# Designing a nanobody against immunity protein Imm1

The target is immunity protein Imm1 from Rhodobacterales.

Target sequence: MQVTINGEPHSLTGVKEAERLLAQIEQTDDLEIWASEGDGSSLCALFNRHRGWLMFLRFEGDAGFSSRNPLKEESEGPEEIFVLSNGQVDSYPSSWTMERKIVFDAFLEFVTSGRRPANVDWHDDT

Starting nanobody, numbered sequentially along the chain: QVQLVETGGGLVQPGGSLRLSCTASGFTGGFHLATWYRQAPGKQRELVAVINTPAGATNYTDSVRGRFTISRDNTKNMVYLQMNSLKPEDTAVYYCNVNSRDSWGQGTQVTVSS

Modelled complex:
């Protein structure tokens, strides 16, 4: 499994390596994490200090699927801001984001199973 | 509060070219996903082209592959669609969208007729 964290490449060969890596970065505020599976699918996780957000792609160029949080009310409050490793700044409604732990757990599920995380509410962007 | 403004449409002969532009505003950051859709009278809105910025990848519906090119300028929140070798069946109102938001502009009319 090929993983990048803020643009830094990592090769993971097992679940223990994945857990160790995630534990090392758990306290980092701004994260852009990618995992790529051999079948062409990938998962992107973005984190800021407070929240995380997910995108799943079935193949390169896919419009994909993005996370939603039905438990968080839609609000007119400020959007959550995420800083990507290339300097790009993206923003999303807070109702699209989840607690950081939920996003880390979903990322670990993808890394270990190669399948789209099941405990995420996905919006079909295709 | 997200606003999308499409421009660049017009009347063109078969085989001609047009370049569509989309300005996205009403948010503080950029976007990870930009799409072009089109809708002909009496038909459903259909996806035409996709660009996924973090992945740096594009994709197209089969009927436009090789003829249309999507691109973007993140620093200006601009999305483009270069349309070459236009055919009458490309006649439609073209809409852009960013991050799959439920916010739409008025679109821009493309008419391909001799």
């Amino acid at each position: 499994m090929q993983v990048t964290i803020n643009g830094e490449p990592h090769s993971l060969t097992g679940v223990k390596e994945a857990e160790r890596l995630l534990a090392q970065i758990e306290q980092t505020d701004d994260l852009e994490i990618w995992a790529s599976e051999g079948d062409g699918s990938s998962l992107c996780a973005l984190f800021n200090r407070h929240r995380g957000w997910l995108m799943f792609l079935r193949f390169e160029g896919d419009a994909g699927f993005s996370s939603r949080n039905p438990l968080k009310e839609e609000s007119e409050g400020p959007e959550e801001i995420f800083v990507l490793s290339n300097g790009q700044v993206d923003s999303y409604p807070s109702s699209w984001t989840m607690e950081r732990k939920i996003v880390f757990d979903a990322f670990l599920e993808f890394v270990t199973s190669g399948r789209r995380p099941a405990n995420v509410d996905w919006h079909d962007d295709t | 509060q997200v606003q999308l403004v499409e421009t660049g449409g017009g009347l063109v002969q078969p085989g001609g070219s047009l370049r569509l532009s989309c300005t996205a505003s009403g948010f503080t950051g950029g976007f990870h996903l930009a799409t072009w859709y089109r809708q002909a009278p009496g038909k459903q809105r259909e996806l035409v082209a996709v660009i996924n910025t973090p992945a740096g990848a594009t994709n197209y519906t089969d009927s436009v592959r090789g003829r249309f090119t999507i691109s973007r300028d993140n620093t200006k929140n601009m999305v483009y669609l270069q349309m070459n070798s236009l055919k009458p069946e490309d006649t439609a109102v073209y809409y852009c969208n960013v991050n799959s938001r439920d916010s739409w502009g008025q679109g821009t009319q493309v008419t391909v007729s001799s």

All structures and binding outcomes here are predicted from modeled complexes, not measured.

## 1. T28Q and A57S

Here is what T28Q and A57S do to this binder: they raise its predicted affinity. In CDR1, Thr28 only grazes the target, whereas Gln28 hydrogen-bonds through its backbone to target Ser91, as does the binder's Gly30. In CDR2, Ser57 gives up the alanine's packing against target Glu60. Better anchoring of CDR1 may outweigh this and other losses, though neither replacement is tested alone. This mutant becomes the current lead.

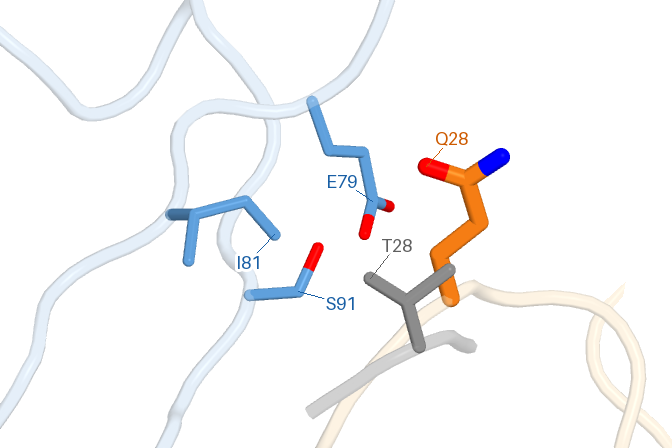
T28Q near target Glu79, Ile81 and Ser91, with the old side chain gray, the new one orange and target residues blue. These views use one predicted model apiece and draw its polar contacts as dashes; the discussion ignores those that don't recur across predictions.

## 2. G30H and F31H

With G30H and F31H in place, the binder is predicted to badly underperform the current lead. No reliable complex emerges. In the lead, Gly30 pairs backbone to backbone with target Ser91, while Phe31 only brushes target Asp90 and Tyr92. A ring at position 30 could obstruct that close approach. The lead stands.

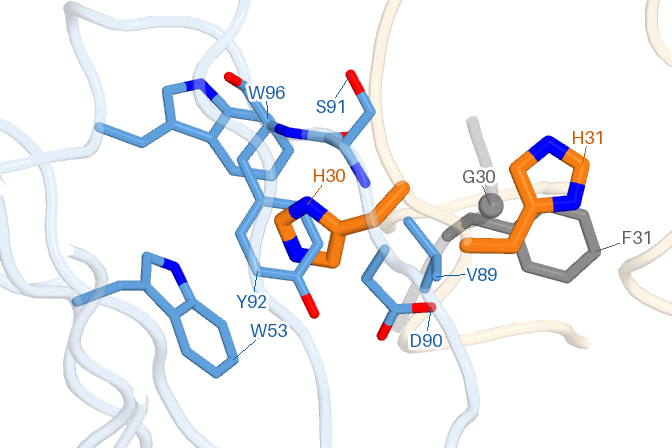
G30H and F31H, overlaid on the lead's pose, beside target Val89, Asp90, Ser91 and Tyr92.

## 3. G29A and N52Y

Given G29A and N52Y, the model expects greatly diminished binding. Ala29 packs against target Val89, Asp90 and Ser91, and Tyr52 exchanges target Met55 for Trp34, Leu57 and Gly61. However, the binder's Gln28 and Gly30 lose their backbone bonds to Ser91. The added bulk may displace CDR1, and neither replacement is kept.

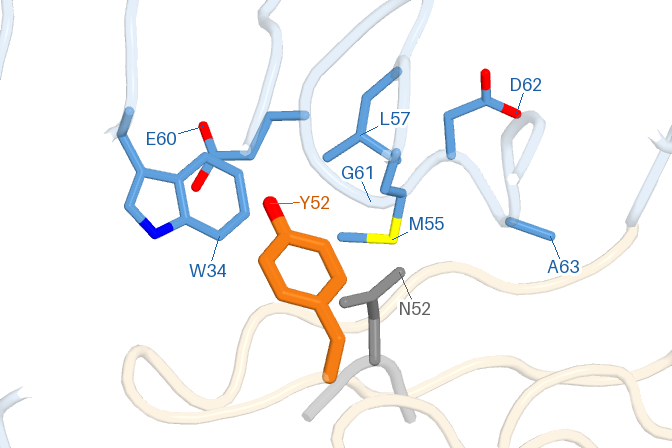
N52Y among target Trp34, Met55, Leu57 and Gly61.

## 4. S100A

Given S100A, the mutant is expected to fall short of the current lead in binding the target. Ser100, in CDR3, hydrogen-bonds to both the side chain and backbone of target Asp125. Alanine preserves the packing but has no hydroxyl, and the bonds disappear. That probably explains the decline in this setting, so serine stays.

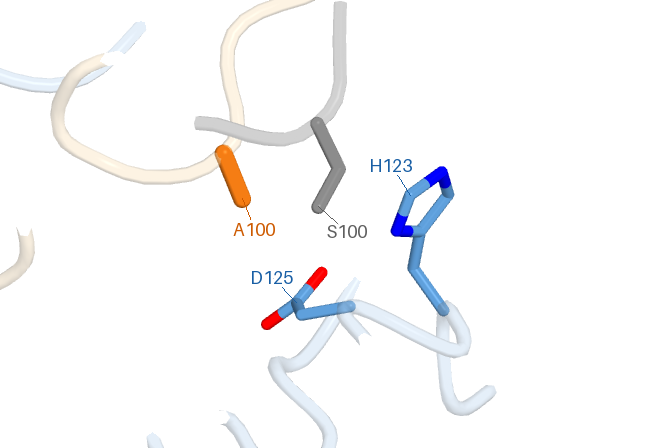
S100A beside target His123 and Asp125.

## 5. F27Y and V50I

The replacements F27Y and V50I lower predicted affinity. Position 27 remains peripheral, its light contact moving from target Glu79 to Ser91 and Trp96. Ile50 rests on target Ala63 just as valine does. Neither enlargement finds substantial new packing, while the binder's Gln28 and Gly30 release target Ser91. The lead is unchanged.

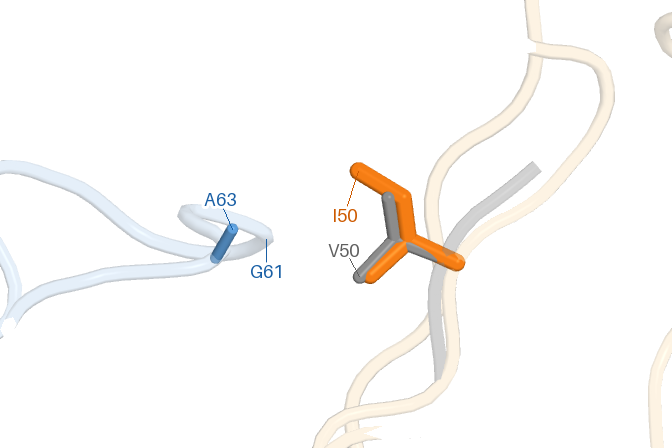
V50I near target Gly61 and Ala63.

## 6. S100G

With S100G in place, the modeled binder underperforms the current lead. Glycine only skims target His123 and Asp125, giving up both the hydrogen bonding and the packing of serine. Together with S100A, this suggests that the hydroxyl is useful in the present CDR3 loop. Ser100 is retained.

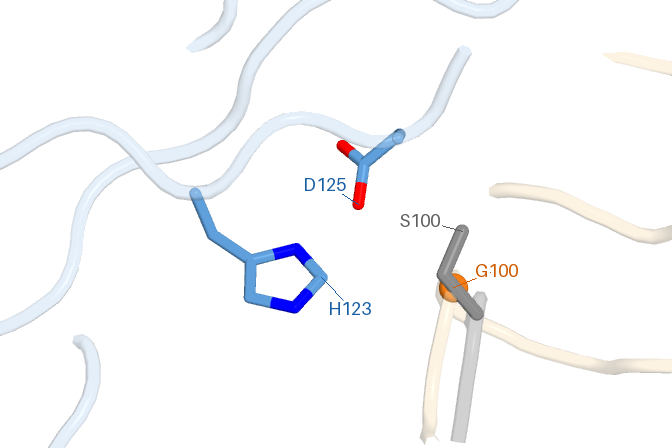
S100G next to target His123 and Asp125.

## 7. H32Y and R101G

Given H32Y and R101G, the model expects essentially unaltered binding. Tyr32 keeps the histidine's packing on target Trp53 and Tyr92, reaches Trp96, and hydrogen-bonds to Ser66, Arg68 and Asp125. Gly101, however, abandons the arginine's contact with target Trp96, and CDR1 loses its backbone bonds to target Ser91. Gains and losses may cancel. The mutant is not adopted.

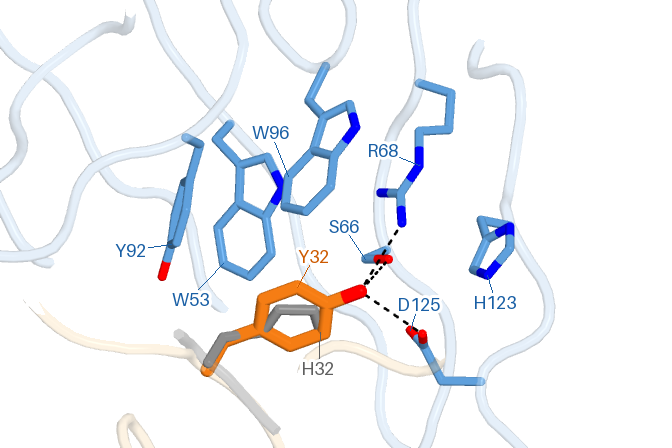
H32Y among target Trp53, Ser66, Arg68, Tyr92, Trp96 and Asp125.

## 8. L33R and A55L

Given L33R and A55L, the mutant is expected to bind far less well than the current lead. It cannot be placed on the target with confidence. In the lead, Leu33 lies against target Ala63 and Asp125, and Ala55 against target Trp34. A buried charge or extra bulk could spoil these contacts, so both original residues remain.

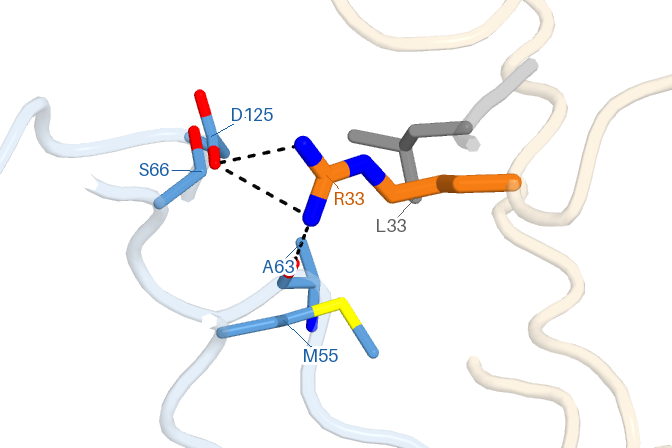
L33R near target Met55, Ala63, Ser66 and Asp125.

## 9. L33K and S100Y

Here is what L33K and S100Y do: they sharply lower predicted affinity. The binding geometry becomes uncertain. Leu33 and Ser100 both touch target Asp125 in the lead, so the replacements disturb the same patch. Lysine might seem a natural partner for aspartate, but any attraction appears insufficient in this pairing. The lead stands.

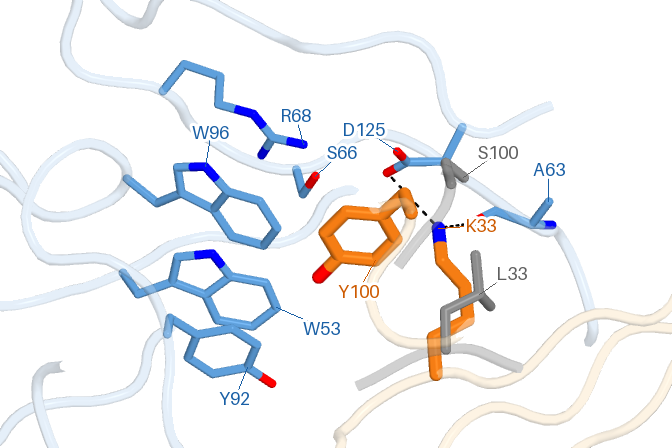
S100Y and L33K near target Trp53, Ala63, Ser66 and Asp125.

## 10. A55W and R101I

With A55W and R101I in place, the binder is predicted to trail the current lead by a wide margin. No dependable pose is found. The lead's Ala55 and Arg101 lie against target Trp34 and Trp96, respectively. As with leucine, a larger residue at 55 may not fit, although losing the arginine could also matter. Both replacements are dropped.

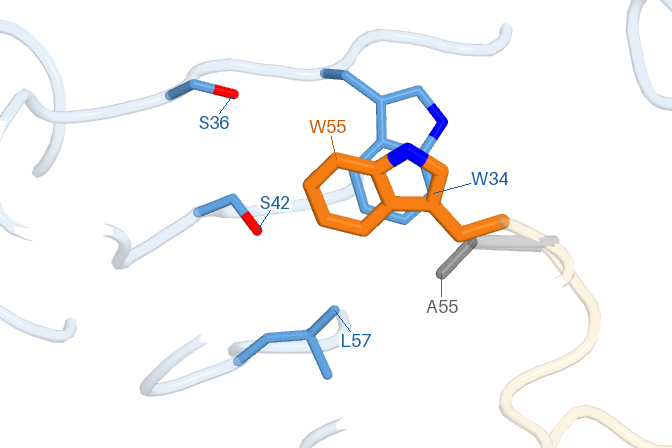
A55W near target Trp34, Ser36, Ser42 and Leu57.

## 11. P54F and S100Y

Given P54F and S100Y, the model expects much weaker binding. Phe54 keeps the proline's contact with target Leu84 but trades Met55 for Glu32 and Trp34. Tyr100 spreads across target Trp53, Met55, Ala63 and Ser66, losing the serine's hydrogen bonds to Asp125. The whole binder shifts, and its His32 and Leu33 leave target Tyr92 and Ala63. The rings apparently fit only at the expense of existing contacts, and neither is kept.

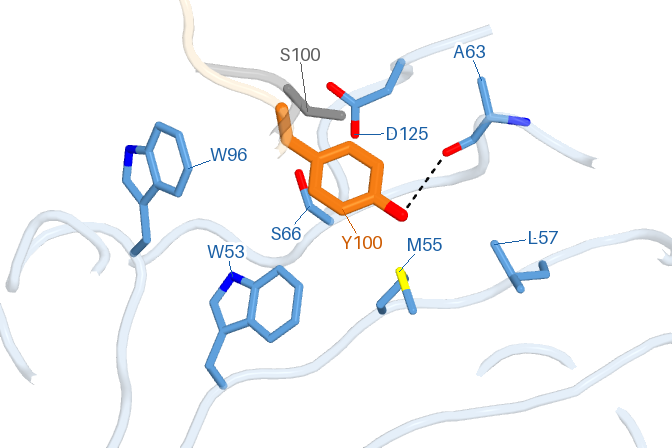
S100Y near target Trp53, Met55, Ala63 and Asp125, with the earlier binder overlaid on the mutant's pose.

## 12. N52R and N59Y

Given N52R and N59Y, the mutant is expected to fall far short of the current lead. Arg52 adds target Leu57 to the asparagine's contact with Met55, and Tyr59 adds target Glu60 to Gly61. The binder's Gln28 loses its bond to target Ser91. These modest changes do not explain so large a decline, though a charge beside methionine and leucine may be costly. The lead is unchanged.

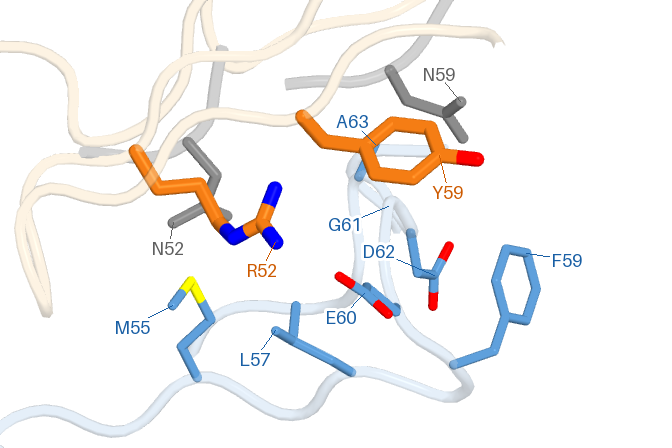
N52R and N59Y near target Met55, Leu57, Glu60 and Gly61.

## 13. N52Q and S100H

The replacements N52Q and S100H greatly reduce predicted affinity. The model settles on no trustworthy arrangement. Glutamine lengthens the side chain that meets target Met55, while histidine puts a ring where serine bonds to target Asp125. Either site may be short of room, and the lead keeps Asn52 and Ser100.

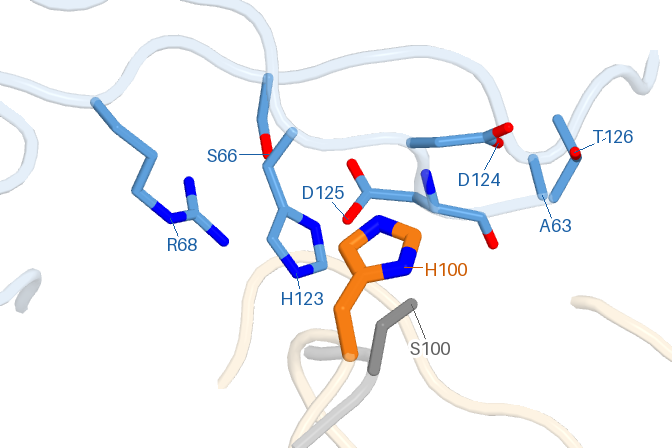
S100H, overlaid on the lead's pose, near target Ser66, Arg68, His123 and Asp125.

## 14. F27N and S57N

With F27N and S57N in place, the binder is predicted to perform far below the current lead. Asn27 remains barely in contact, and Asn57 gains packing on target Glu60. Elsewhere, the binder's Gly30 and Thr53 let go of target Ser91 and Gln88. Since Phe27 hardly touches the target, its role may be to support the shape of CDR1. The mutant is set aside.

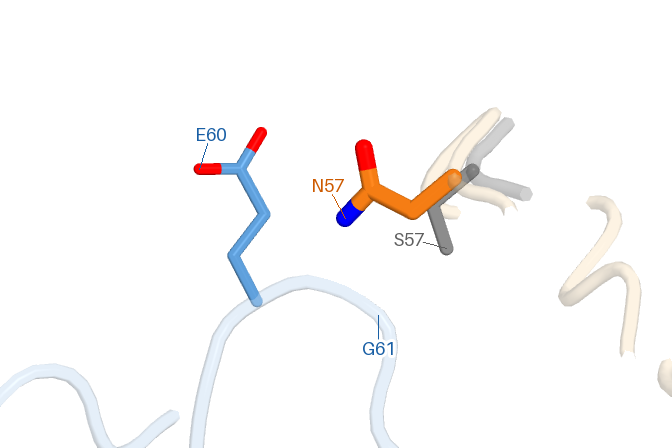
S57N beside target Glu60 and Gly61.

## 15. F27R and N52F

Given F27R and N52F, the model expects severely diminished binding. It yields no credible complex. Arginine could in principle pair with target Glu79, but it removes the phenylalanine that may brace CDR1. Phe52 offers target Met55 a nonpolar partner, yet every mutant enlarging this position fares poorly, always alongside another replacement. The lead stands.

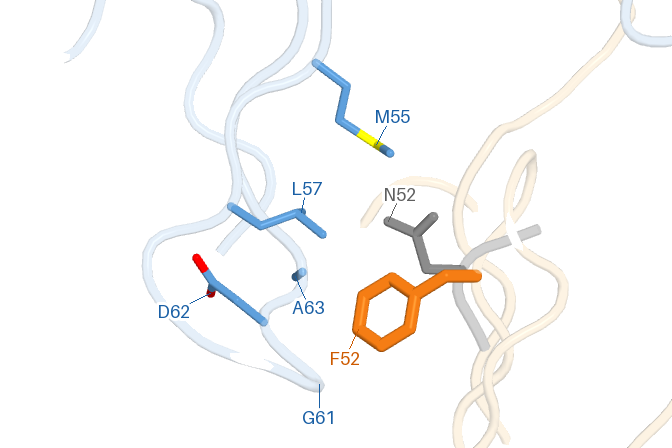
N52F near target Met55, Leu57 and Ala63.

## 16. P54L

Given P54L, the mutant is expected to surpass the current lead in binding the target. Pro54, in CDR2, touches target Met55 and Leu84. Leucine keeps these and extends to Glu32, Trp34, Cys44, Leu46 and Trp53, filling a largely hydrophobic pocket on the target's strands. Its branched, flexible side chain probably fits more easily than the rigid phenylalanine tried with S100Y.

CDR1 also adjusts: Gly29 takes over from Gln28 in bonding to target Ser91, and Phe31 and His32 hydrogen-bond to target Asp90 and Tyr92. This mutant becomes the current lead.

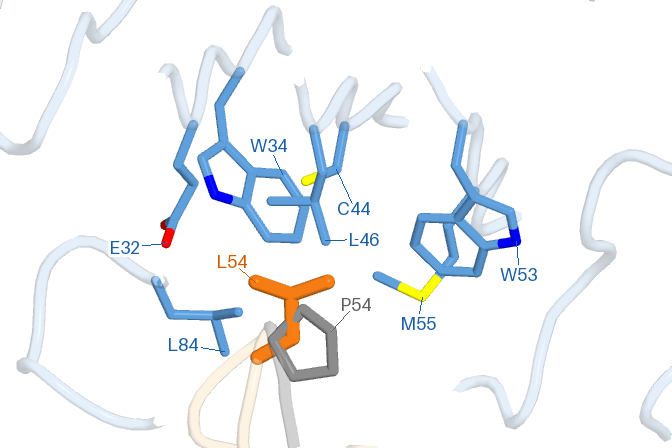
P54L among target Glu32, Trp34, Cys44, Leu46, Trp53, Met55 and Leu84.

## 17. N99G and S100A

Here is what N99G and S100A do to the binder: they raise predicted affinity. Gly99 surrenders most of the asparagine's contact with target Trp96. Ala100 loses the hydrogen bond to target Asp125 but still packs there, and its backbone now bonds to target Arg68. The framework residues Tyr37 and Leu47 also engage the target's terminal Thr126.

S100A alone is unfavorable in the earlier lead, so context matters. Glycine may let CDR3 settle differently, although Leu54 is also now present. Both replacements are carried forward.

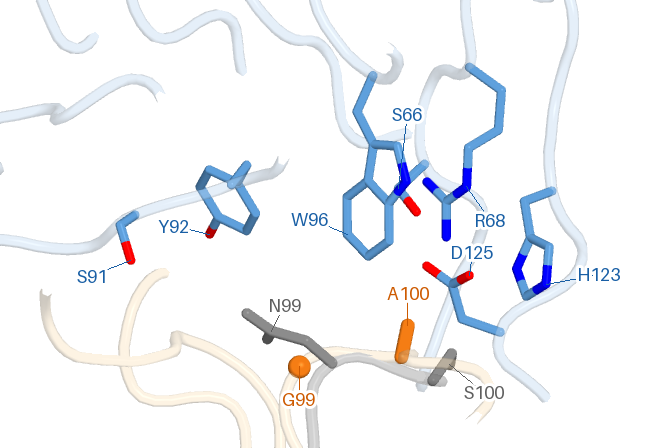
N99G and S100A near target Arg68, Trp96, His123 and Asp125.

## 18. L54R and R101K

With L54R and R101K in place, the binder is predicted to greatly underperform the current lead. No convincing pose remains. Arg54 would bring a charge into the pocket that leucine fills. Lysine preserves the charge at 101 but may not reproduce the arginine's salt bridge to target Glu79, hydrogen bond to the Ser91 backbone, and packing on Pro93 and Trp96. Neither replacement is kept.

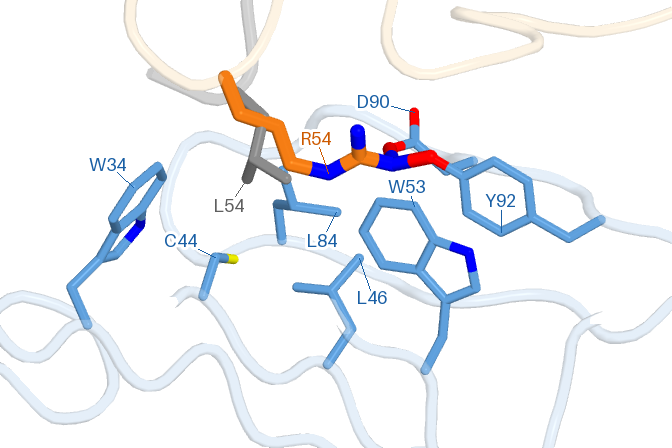
L54R among target Trp34, Cys44, Leu46, Trp53 and Leu84.

## 19. L33F and G99D

Given L33F and G99D, the model expects much poorer binding. Phe33 contacts target Asp125 in place of Ala63, and Asp99 presses a carboxylate against target Trp96. The binder's Tyr37 loses target Thr126, and its Gln28 no longer packs on target Glu79. A bulkier residue at 33 or a less flexible CDR3 could be responsible. The lead is retained.

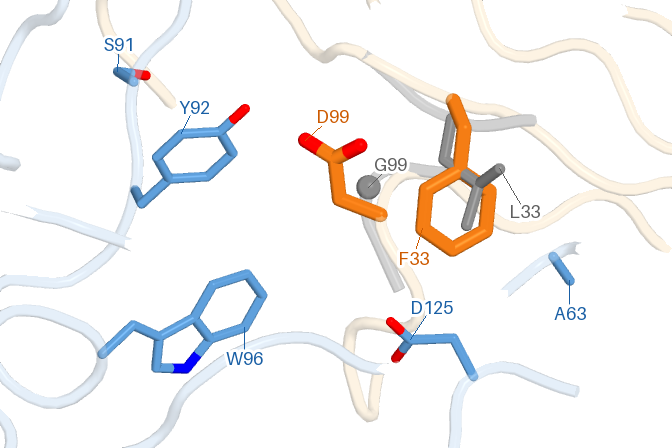
L33F and G99D near target Ala63, Trp96 and Asp125.

## What the predictions favor

The best design overall is mutant 17, which carries T28Q, P54L, A57S, N99G and S100A. Its interface is modeled with confidence, and it is predicted to bind far better than the starting nanobody.

Final sequence: QVQLVETGGGLVQPGGSLRLSCTASGFQGGFHLATWYRQAPGKQRELVAVINTLAGSTNYTDSVRGRFTISRDNTKNMVYLQMNSLKPEDTAVYYCNVGARDSWGQGTQVTVSS

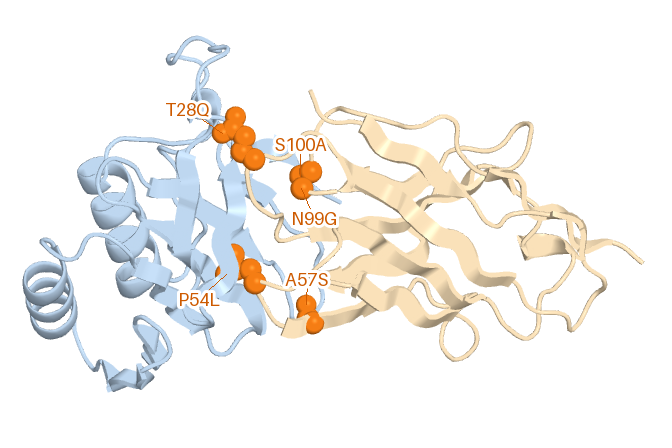
The final complex, with the target pale blue, the binder pale orange and the side chains that differ from the start as orange spheres.

The predictions favor a medium-sized aliphatic residue at binder position 54, filling the target pocket around Trp34, Leu46, Trp53, Met55 and Leu84. Leucine here is the only improvement traced to a single replacement.

In CDR1, they favor backbone hydrogen bonding to target Val89, Asp90 and Ser91, with glycines at 29 and 30 allowing a close approach and Gln28 reaching target Glu79. Position 32 suits a polar aromatic residue against target Trp53 and Tyr92, while Leu33 and Val50 provide compact nonpolar cover for target Ala63.

In CDR3, they favor a small residue at 100 beside target Asp125: serine in the earlier lead, or alanine alongside Gly99 and Leu54. The final design also retains Arg101, which links target Glu79, Ser91 and Trp96, and its framework Tyr37 and Leu47 hold the target's tail.

The modeled results argue against charge at binder positions 33 and 54, larger residues at 52 and 55, rings at 30 and 100, and replacing Phe27. These cautions come from paired replacements, so individual blame is uncertain. Added contacts tend to help only when the rest of the interface stays seated.